Mutations in a minibinder directed at a TetR/AcrR family regulator

The target was a TetR/AcrR family transcriptional regulator from Mycobacteriales.

Target sequence: MNLRSATETRRNRRKARTAGAILEAAERLFLTRGYHATTVEQLAEEADVAVGSLYGHFGGKEGIYAALIERALELDQRYCDQGWASGGEDPIGRLVGLADGYLRFASENVGYFRIFRFPPPDAPTDGPVGSAAERVTERIRSETERMAGAIAEAIEARVMRDVDPRRAAVFLWAAWDGVIAAHLLPGNMGLTELEFEQVLSLGRQVLTLGLLDPQGGVE

Starting design, a 68-residue minibinder: GVLEFLRRNKERMSELTVEEVQEIVREAFKSPDRDDRAAAVDFAFLYRFRANGPFPSEFYLEFRRALE

Predicted structure:
């Protein structure tokens, strides 16, 4: 590796580290103080970077928030795709793995989970933030579509009862998302850890009894 | 009883194979107490969550029978 190439690689790593620091600061401040109350100067101070560097990386507060949404999308995709893949060729395994992946995404990245699903009410709804938010909607649509495919496979394999795969996928996604939010978001139902585990247990029972083929294994 | 049996195996869960988990869960499914059988279902899902070992679809169908 020549000197010019090594210098460019070092510069790229520093840019990524600086961008990461800004996003970490923004996650904390936007979610604790709100979008409008957070200033670029406060973000730069929290991230320990120059204001000019912040503008150079993101173009300002709106660009930073859009980038937070993009980071949340990247995390959701990484966790959920890994969870999906862990099921291999088994459609029920893929659905269970996806649910596990989404729970891990949310639990390990509560701030990004909030940004992904429950943005601050004062956040912008147009421009680059609006465009990023539309990608979240499309991600969820795409996710429910592959879930519907796996449900259809399970029905054909006679391991899941005959239900409308698309409606089941939407319900499963919304239900899992809602139960997770009831625990992780302090302004929601405020479930304790024990209460959350009890709700998950009930949910598993309801889905097992309602979706798995009652004649499976007896034939 | 069954809840204590599941608790002890939960502590060593990272050491269990998919087949060992299936045996533990199937043994717990013999309980006449539905709450014990539900706890076994939760144990299986916790193993899946922690260890990434897929269960065959027929095993999930056993959950349905156990919860009835």
């Amino acid at each position: 590796m020549n000197l010019r190439s090594a210098t460019e690689t070092r510069r790229n790593r520093r840019k990524a580290r600086t961008a990461g620091a800004i996003l970490e600061a923004a996650e904390r401040l936007f979610l604790t103080r709100g979008y409008h109350a957070t200033t670029v100067e406060q973000l730069a101070e929290e991230a320990d970077v120059a204001v000019g560097s912040l503008y150079g990386h993101f173009g300002g507060k709106e660009g930073i928030y859009a980038a937070l949404i993009e980071r949340a999308l990247e995390l959701d995709q990484r966790y959920c795709d890994q969870g999906w893949a862990s099921g291999g060729e088994d459609p029920i395994g893929r659905l269970v793995g996806l649910a596990d992946g989404y729970l891990r995404f949310a639990s390990e990245n509560v701030g990004y989970f909030r940004i992904f699903r429950f943005p601050p009410p004062d956040a912008p709804t147009d421009g680059p933030v609006g465009s990023a938010a539309e990608r979240v909607t499309e991600r969820i649509r795409s996710e429910t579509e592959r879930m519907a495919g796996a449900i259809a496979e399970a029905i054909e394999a006679r391991v899941m009862r005959d239900v409308d795969p698309r409606r089941a996928a939407v319900f499963l996604w919304a239900a899992w998302d809602g139960v997770i939010a009831a625990h992780l978001l302090p302004g929601n139902m405020g479930l304790t850890e024990l209460e959350f585990e009890q709700v998950l247990s009930l949910g598993r029972q309801v889905l097992t009894l309602g979706l798995l083929d009652p004649q499976g294994g007896v034939e | 009883g069954v809840l204590e049996f599941l608790r002890r195996n939960k502590e060593r869960m990272s050491e269990l194979t998919v087949e060992e988990v299936q045996e533990i869960v199937r043994e717990a499914f013999k309980s006449p107490d539905r709450d014990d059988r539900a706890a076994a279902v939760d144990f299986a899902f916790l193993y899946r969550f922690r260890a990434n070992g897929p269960f065959p679809s027929e095993f999930y169908l056993e959950f349905r029978r156990a919860l009835e």

All structures and outcomes below came from computational prediction and were not tested experimentally.

The first mutant combined G53→A, S57→N and R64→G in the binder. Its predicted affinity trailed that of the current lead, at this point the starting design. In the lead, loop residue G53 had no stable contact with the target. On helix 4, S57 hydrogen-bonded to target D90 and rested against target V159, while R64 hydrogen-bonded to the backbone of target L209 and lay against target L209, L212 and P214. The mutant could not be placed reliably on the target, so its contacts were unknown and the loss could not be assigned to any one mutation.

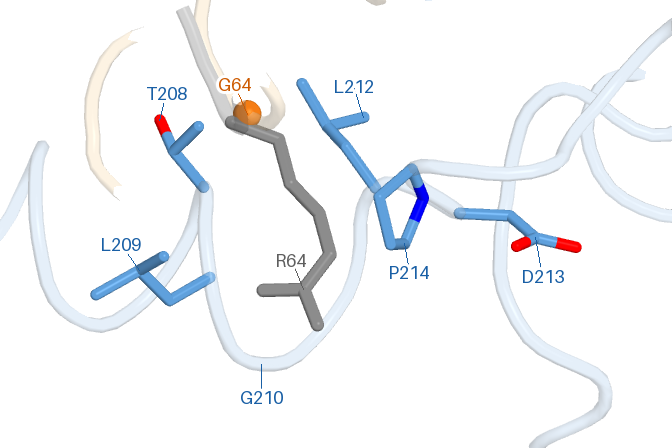
R64→G beside target L209, L212 and P214, with the old side chain in gray, the new residue in orange and target residues in blue. The close-ups each come from a single predicted structure, whose polar contacts are dashed; a bond that most other predictions lack is treated as absent in the text.

Introducing R48→H, on helix 3 of the binder, was expected to weaken binding. R48 had formed hydrogen bonds to target S86 and to the backbone of target G93, whereas the mutant had no dependable binding pose. Histidine is shorter than arginine and mostly uncharged at neutral pH, so it probably could not reach and satisfy the same partners.

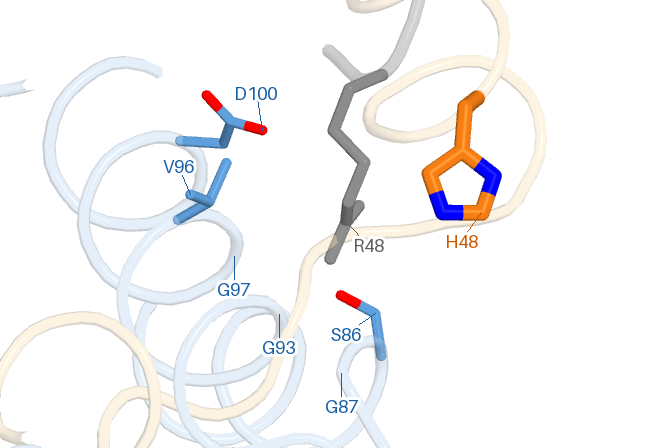
R48→H overlaid on the earlier pose, near target S86, G93, V96 and D100.

The next mutant carried Q22→E, A38→I and R48→F. In comparison to the current lead, it showed a loss of predicted affinity. Q22, on helix 2, had made no lasting contact, and A38, on helix 3, had only grazed target Q205. No reliable complex emerged. A phenylalanine side chain cannot form the hydrogen bonds that R48 supplied, a plausible cause given the histidine result, although the other mutations may have contributed.

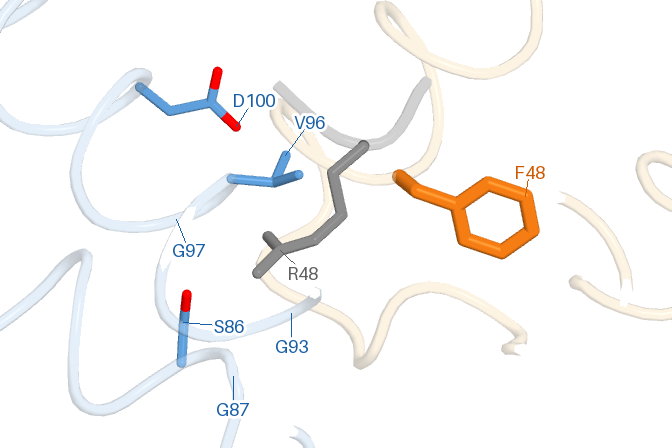
R48→F overlaid on the earlier pose, near target S86, G93, V96 and D100.

Taken on its own, P54→I appeared in the prediction to disfavor binding. P54 lay in the loop between binder helices 3 and 4 and only brushed target S86, and the mutant's placement was uncertain. Replacing proline frees the backbone, which may have unsettled the loop in this sequence context, but so marginal a contact did not explain the loss.

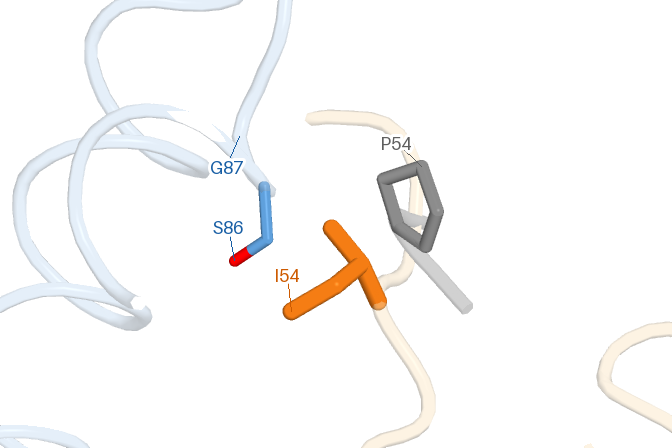
P54→I near target S86 and G87.

The Y60→M mutant was predicted to bind about as well as the current lead, and the mutation was not retained. On helix 4, methionine lay against target I92 just as tyrosine had, and binder R48 picked up a contact with target V96. This suggested that position 60 mainly supplied nonpolar surface and needed neither the ring nor the hydroxyl of tyrosine.

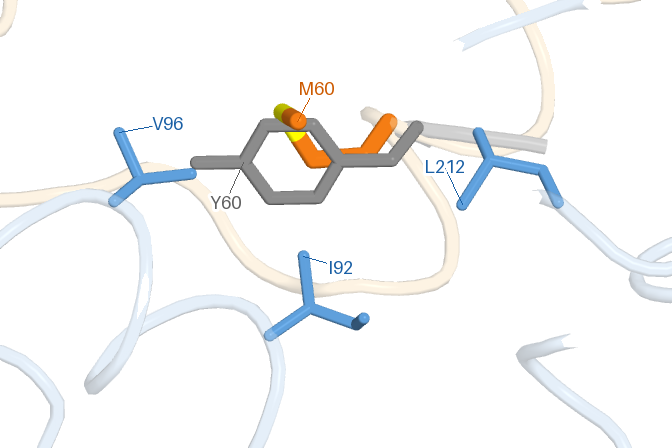
Y60→M near target I92, V96 and L212.

With F45→R, the binder's modelled hold on the target became looser. F45, on helix 3, had nestled against target V96 and R204, and the mutant yielded no trustworthy pose. An aromatic ring suits both a valine and the flat or aliphatic parts of an arginine. The mutation removed that ring and would have put a positive charge near target R204, and either effect could have been unfavorable.

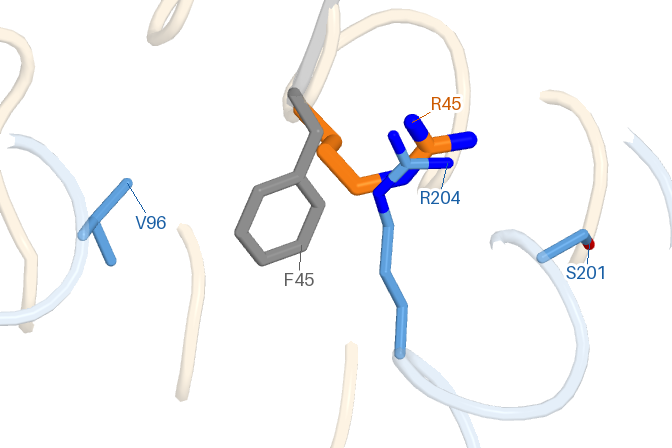
F45→R overlaid on the earlier pose, near target V96, S201 and R204.

Another mutant combined F49→Y, P54→I and R64→G. Its predicted affinity exceeded that of the current lead, and it became the new lead with all three mutations. On helix 3, Y49 preserved the contacts of F49, lying against target D100, L103 and R104, with its backbone hydrogen-bonded to that arginine. A hydroxyl may suit such a partly charged patch, although it formed no new hydrogen bond. I54 lightly touched target G87 and G88 as well as S86. G64 gave up the arginine's hydrogen bond and packing and only skimmed target T208 and L209, while neighboring binder R65 now lay against target P214 and hydrogen-bonded to its backbone.

Elsewhere, binder D42 lost its salt bridge to target R204, and binder R48 lost its hydrogen bond to target G93. This exchange of contacts did not single out a cause for the gain. P54→I had been unfavorable alone and R64→G had appeared in an unfavorable combination, so their effects seemed to depend on the surrounding sequence.

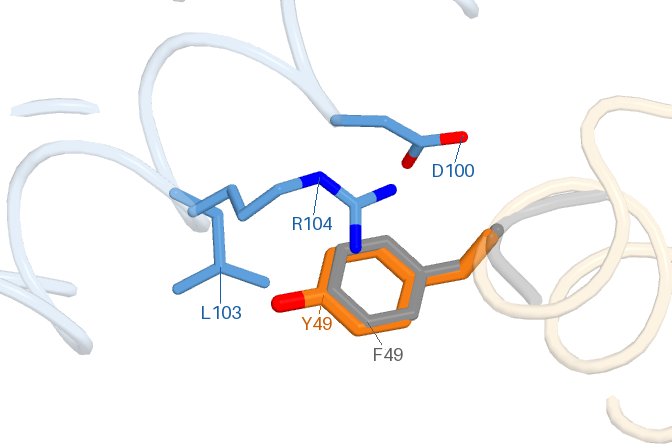
F49→Y beside target D100, L103 and R104.

Adding A38→P, I54→N and R65→V to this lead was expected to make binding much weaker. No credible pose was obtained. Proline at position 38, which had just reached target Q205, could have distorted helix 3, and asparagine replaced a nonpolar loop residue near target S86, G87 and G88 with a polar one. Valine could not have reproduced the hydrogen bond from R65 to the backbone of target P214. These possible causes were not separated.

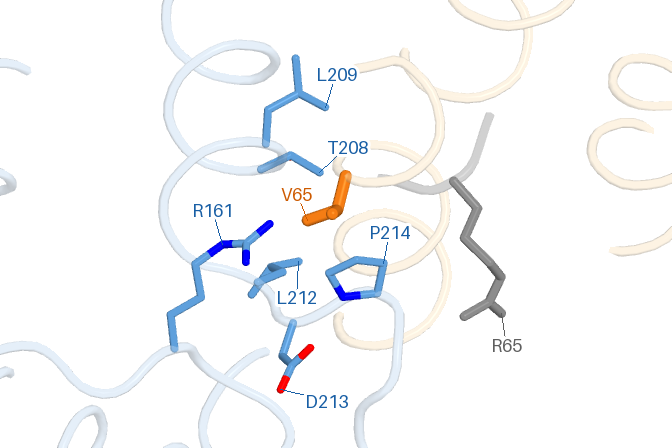
R65→V overlaid on the earlier pose, near target L212, D213 and P214.

In comparison to the current lead, the binder carrying A51→L showed a large loss of predicted affinity. A51, at the end of helix 3, had no persistent contact with the target, and the mutant could not be positioned with confidence. The contacts therefore offered no explanation. The bulkier leucine may have disturbed the binder's own packing or the adjoining loop.

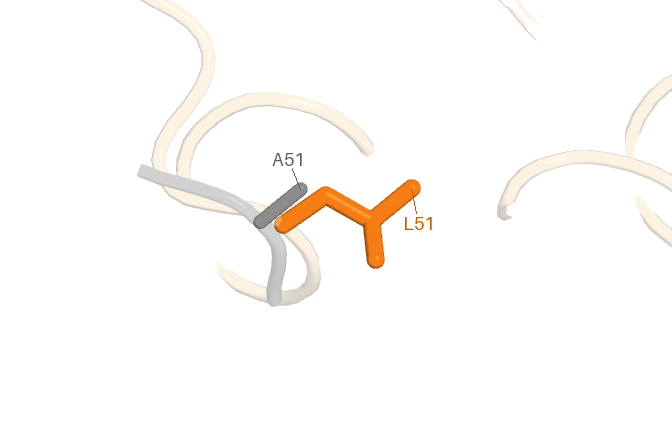
A51→L, with no target residue close enough to be drawn.

As a single mutation, F45→L appeared strongly to disfavor binding in the model. The packing of F45 against target V96 and R204 gave way to an uncertain pose. Because leucine is nonpolar and uncharged, this result suggested that hydrophobicity alone was insufficient and that the size and flat shape of the ring mattered, which would also fit the earlier loss with arginine.

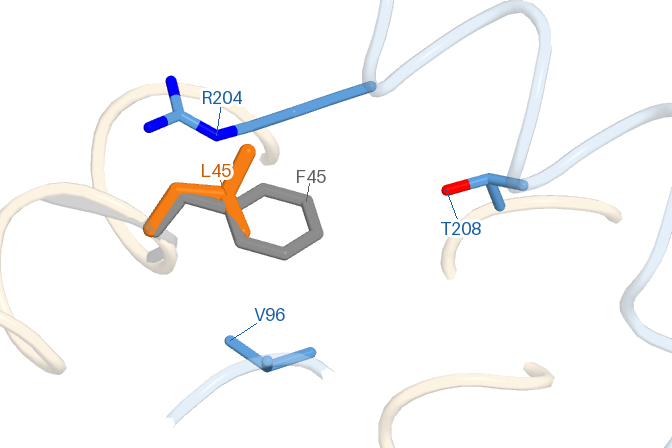
F45→L overlaid on the earlier pose, near target V96, R204 and T208.

The G53→A mutant probably bound the target better, according to the prediction, and it replaced the current lead. Glycine had made no stable contact, and alanine only brushed target S86. Elsewhere, binder D42 gained a hydrogen bond to target Q205, and binder R48 settled against target V96, though it also came close to the like charge of target R104. Alanine restricts the backbone more than glycine does, so it may have steadied the loop and the neighboring contacts. Its benefit here showed that the first mutant had been a poor guide to its individual mutations.

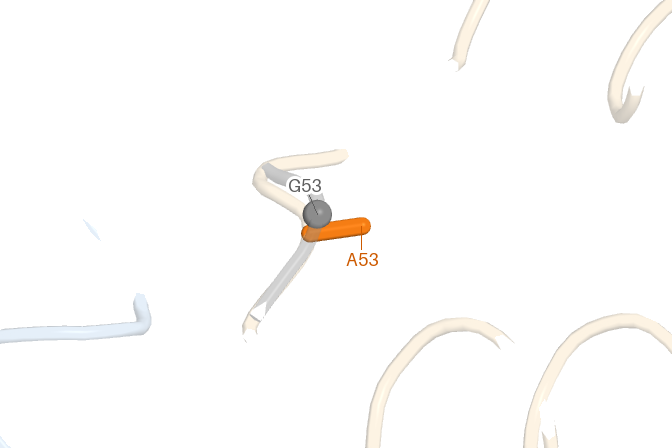
G53→A, with no target residue near enough to be shown.

With R48→Y, the predicted hold on the target became much looser. In the current lead, R48 hydrogen-bonded to both the side chain and the backbone of target S86, lay against target V96 and formed a salt bridge with target D100. The mutant had no reliable pose. Tyrosine offers nonpolar surface and a hydroxyl, but like histidine and phenylalanine it lacks the flexible, positively charged arm that apparently let arginine serve these partners together.

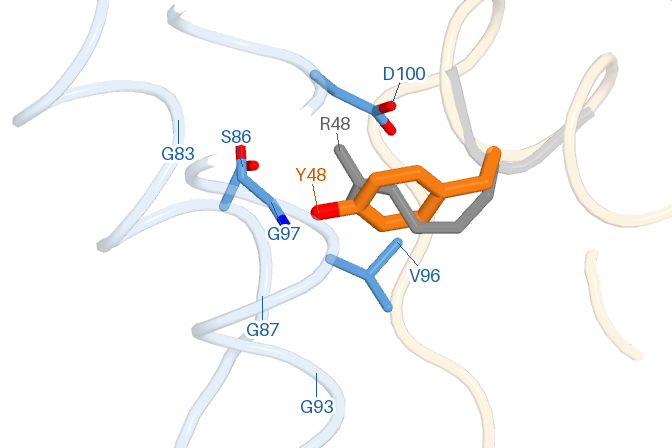
R48→Y overlaid on the earlier pose, near target S86, V96 and D100.

The affinity predicted for a mutant with N52→D, Y60→L and L67→T fell far short of that of the current lead. Loop residue N52 had hydrogen-bonded to target S86 and R104. On helix 4, Y60 had covered target I92 and V96, and L67 had rested on target Q205, T208 and L209. The new arrangement could not be established. Aspartate lacks the hydrogen-bond donor of the asparagine side chain, leucine has less reach than tyrosine or the tolerated methionine, and threonine is smaller and more polar than leucine. Any of these differences could have contributed.

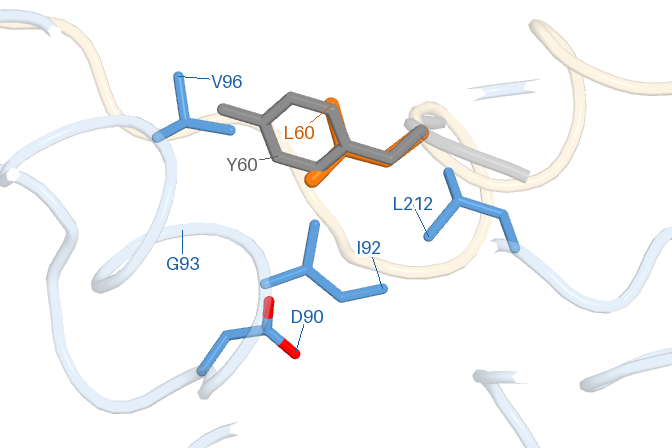
Y60→L overlaid on the earlier pose, near target I92, G93 and V96.

Introducing F45→M, Y49→F and E68→D together was expected to weaken binding greatly. Yet M45 still lay against target V96 and R204, F49 retained the contacts of tyrosine, and the terminal D68 grazed target L209 and P214 as glutamate had. Binder R34 and A38 gained contacts with target Q205, and binder D42 lost its hydrogen bond to that residue while gaining packing against target S201. Binder R48 lost its hydrogen bond to the backbone of target S86 and was no longer close to target R104. These shifts did not clearly explain so large a loss. Removal of the ring at position 45 fitted the earlier results, but it was not isolated from the reversion at 49 or the mutation at 68.

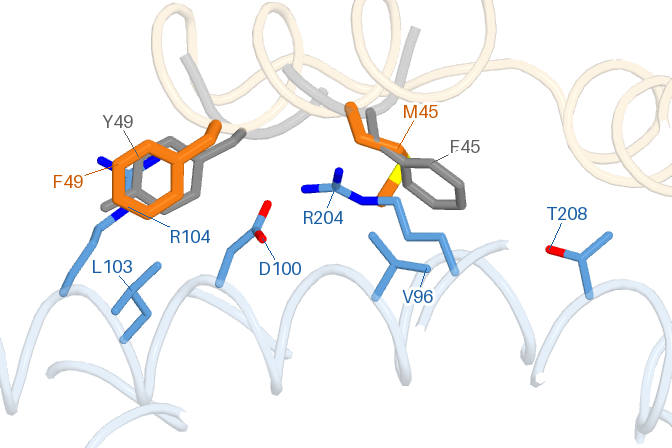
Y49→F and F45→M near target V96, D100, L103, R104 and R204.

Relative to the current lead, the binder carrying D42→S, R48→N and I54→L showed a steep drop in predicted affinity. D42, on helix 3, had hydrogen-bonded to target S201 and Q205, and I54 had by now settled against target G88. The mutant gave no dependable complex. Serine and asparagine are shorter than the residues they replaced and carry no charge, so both polar networks may have suffered, while leucine altered the branching at position 54. The individual contributions remained unresolved.

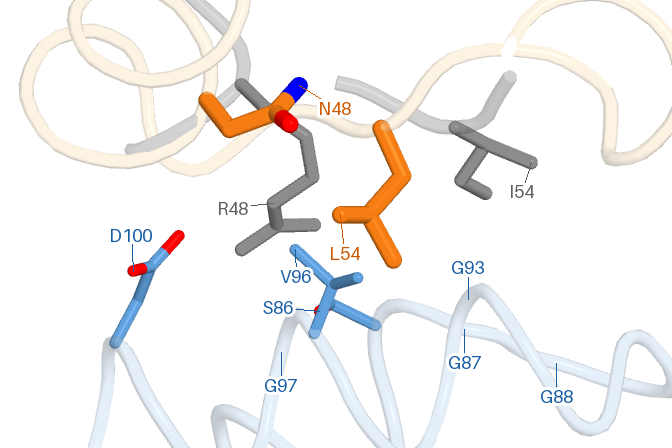
R48→N and I54→L overlaid on the earlier pose, near target S86, G88, V96 and D100.

Taken on its own, P56→S appeared to favor binding in the prediction, and it was retained. Neither proline nor serine made a lasting contact with the target from this loop position, so the contacts did not account for the gain. Serine often caps the start of a helix and may have helped to set helix 4, whose first residues included binder S57, the partner of target D90.

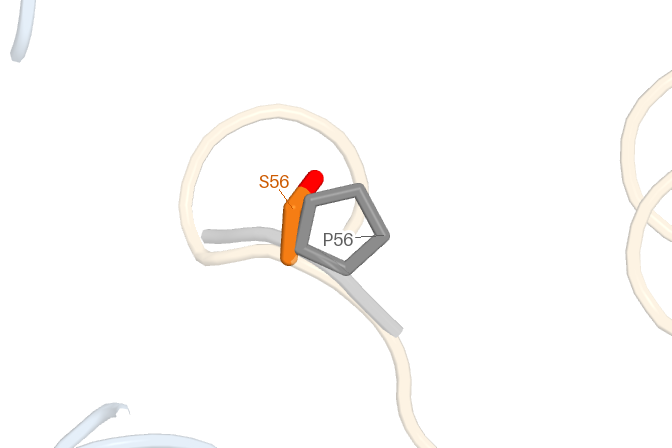
P56→S, with no target residue within drawing range.

This mutant was the best design overall. It carried F49→Y, G53→A, P54→I, P56→S and R64→G, had a confidently modelled interface and was predicted to bind far better than the starting design.

Final sequence: GVLEFLRRNKERMSELTVEEVQEIVREAFKSPDRDDRAAAVDFAFLYRYRANAIFSSEFYLEFGRALE

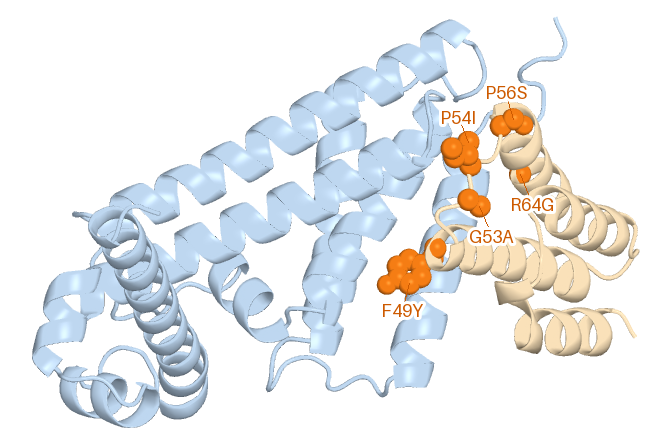
The whole final complex, with the target in pale blue, the binder in pale orange and side chains that differ from the start as orange spheres.

The predictions favored a binder that engaged this target through helices 3 and 4 and the loop between them. The clearest preferences were for phenylalanine at 45, against target V96 and R204, and arginine at 48, reaching target S86, V96 and D100. The favored design also placed an aromatic residue at 49 against target D100, L103 and R104, and a long, largely nonpolar side chain at 60 against target I92, where tyrosine and methionine performed alike. Leucines at 61 and 67 covered target V159 and the patch around target L209, respectively. Polar contacts ran from binder D42 to target S201 and Q205, from N52 to target S86 and R104, from S57 to target D90, and from R65 to the backbone of target P214 and G216, although none of these binder residues was mutated alone.

In the loop, the predictions favored alanine at 53 and serine at 56, which made little or no contact with the target, while isoleucine at 54 was favored only after arriving together with tyrosine at 49 and glycine at 64. They argued against replacing the ring at 45 or the arginine at 48, and against a residue as bulky as leucine at 51.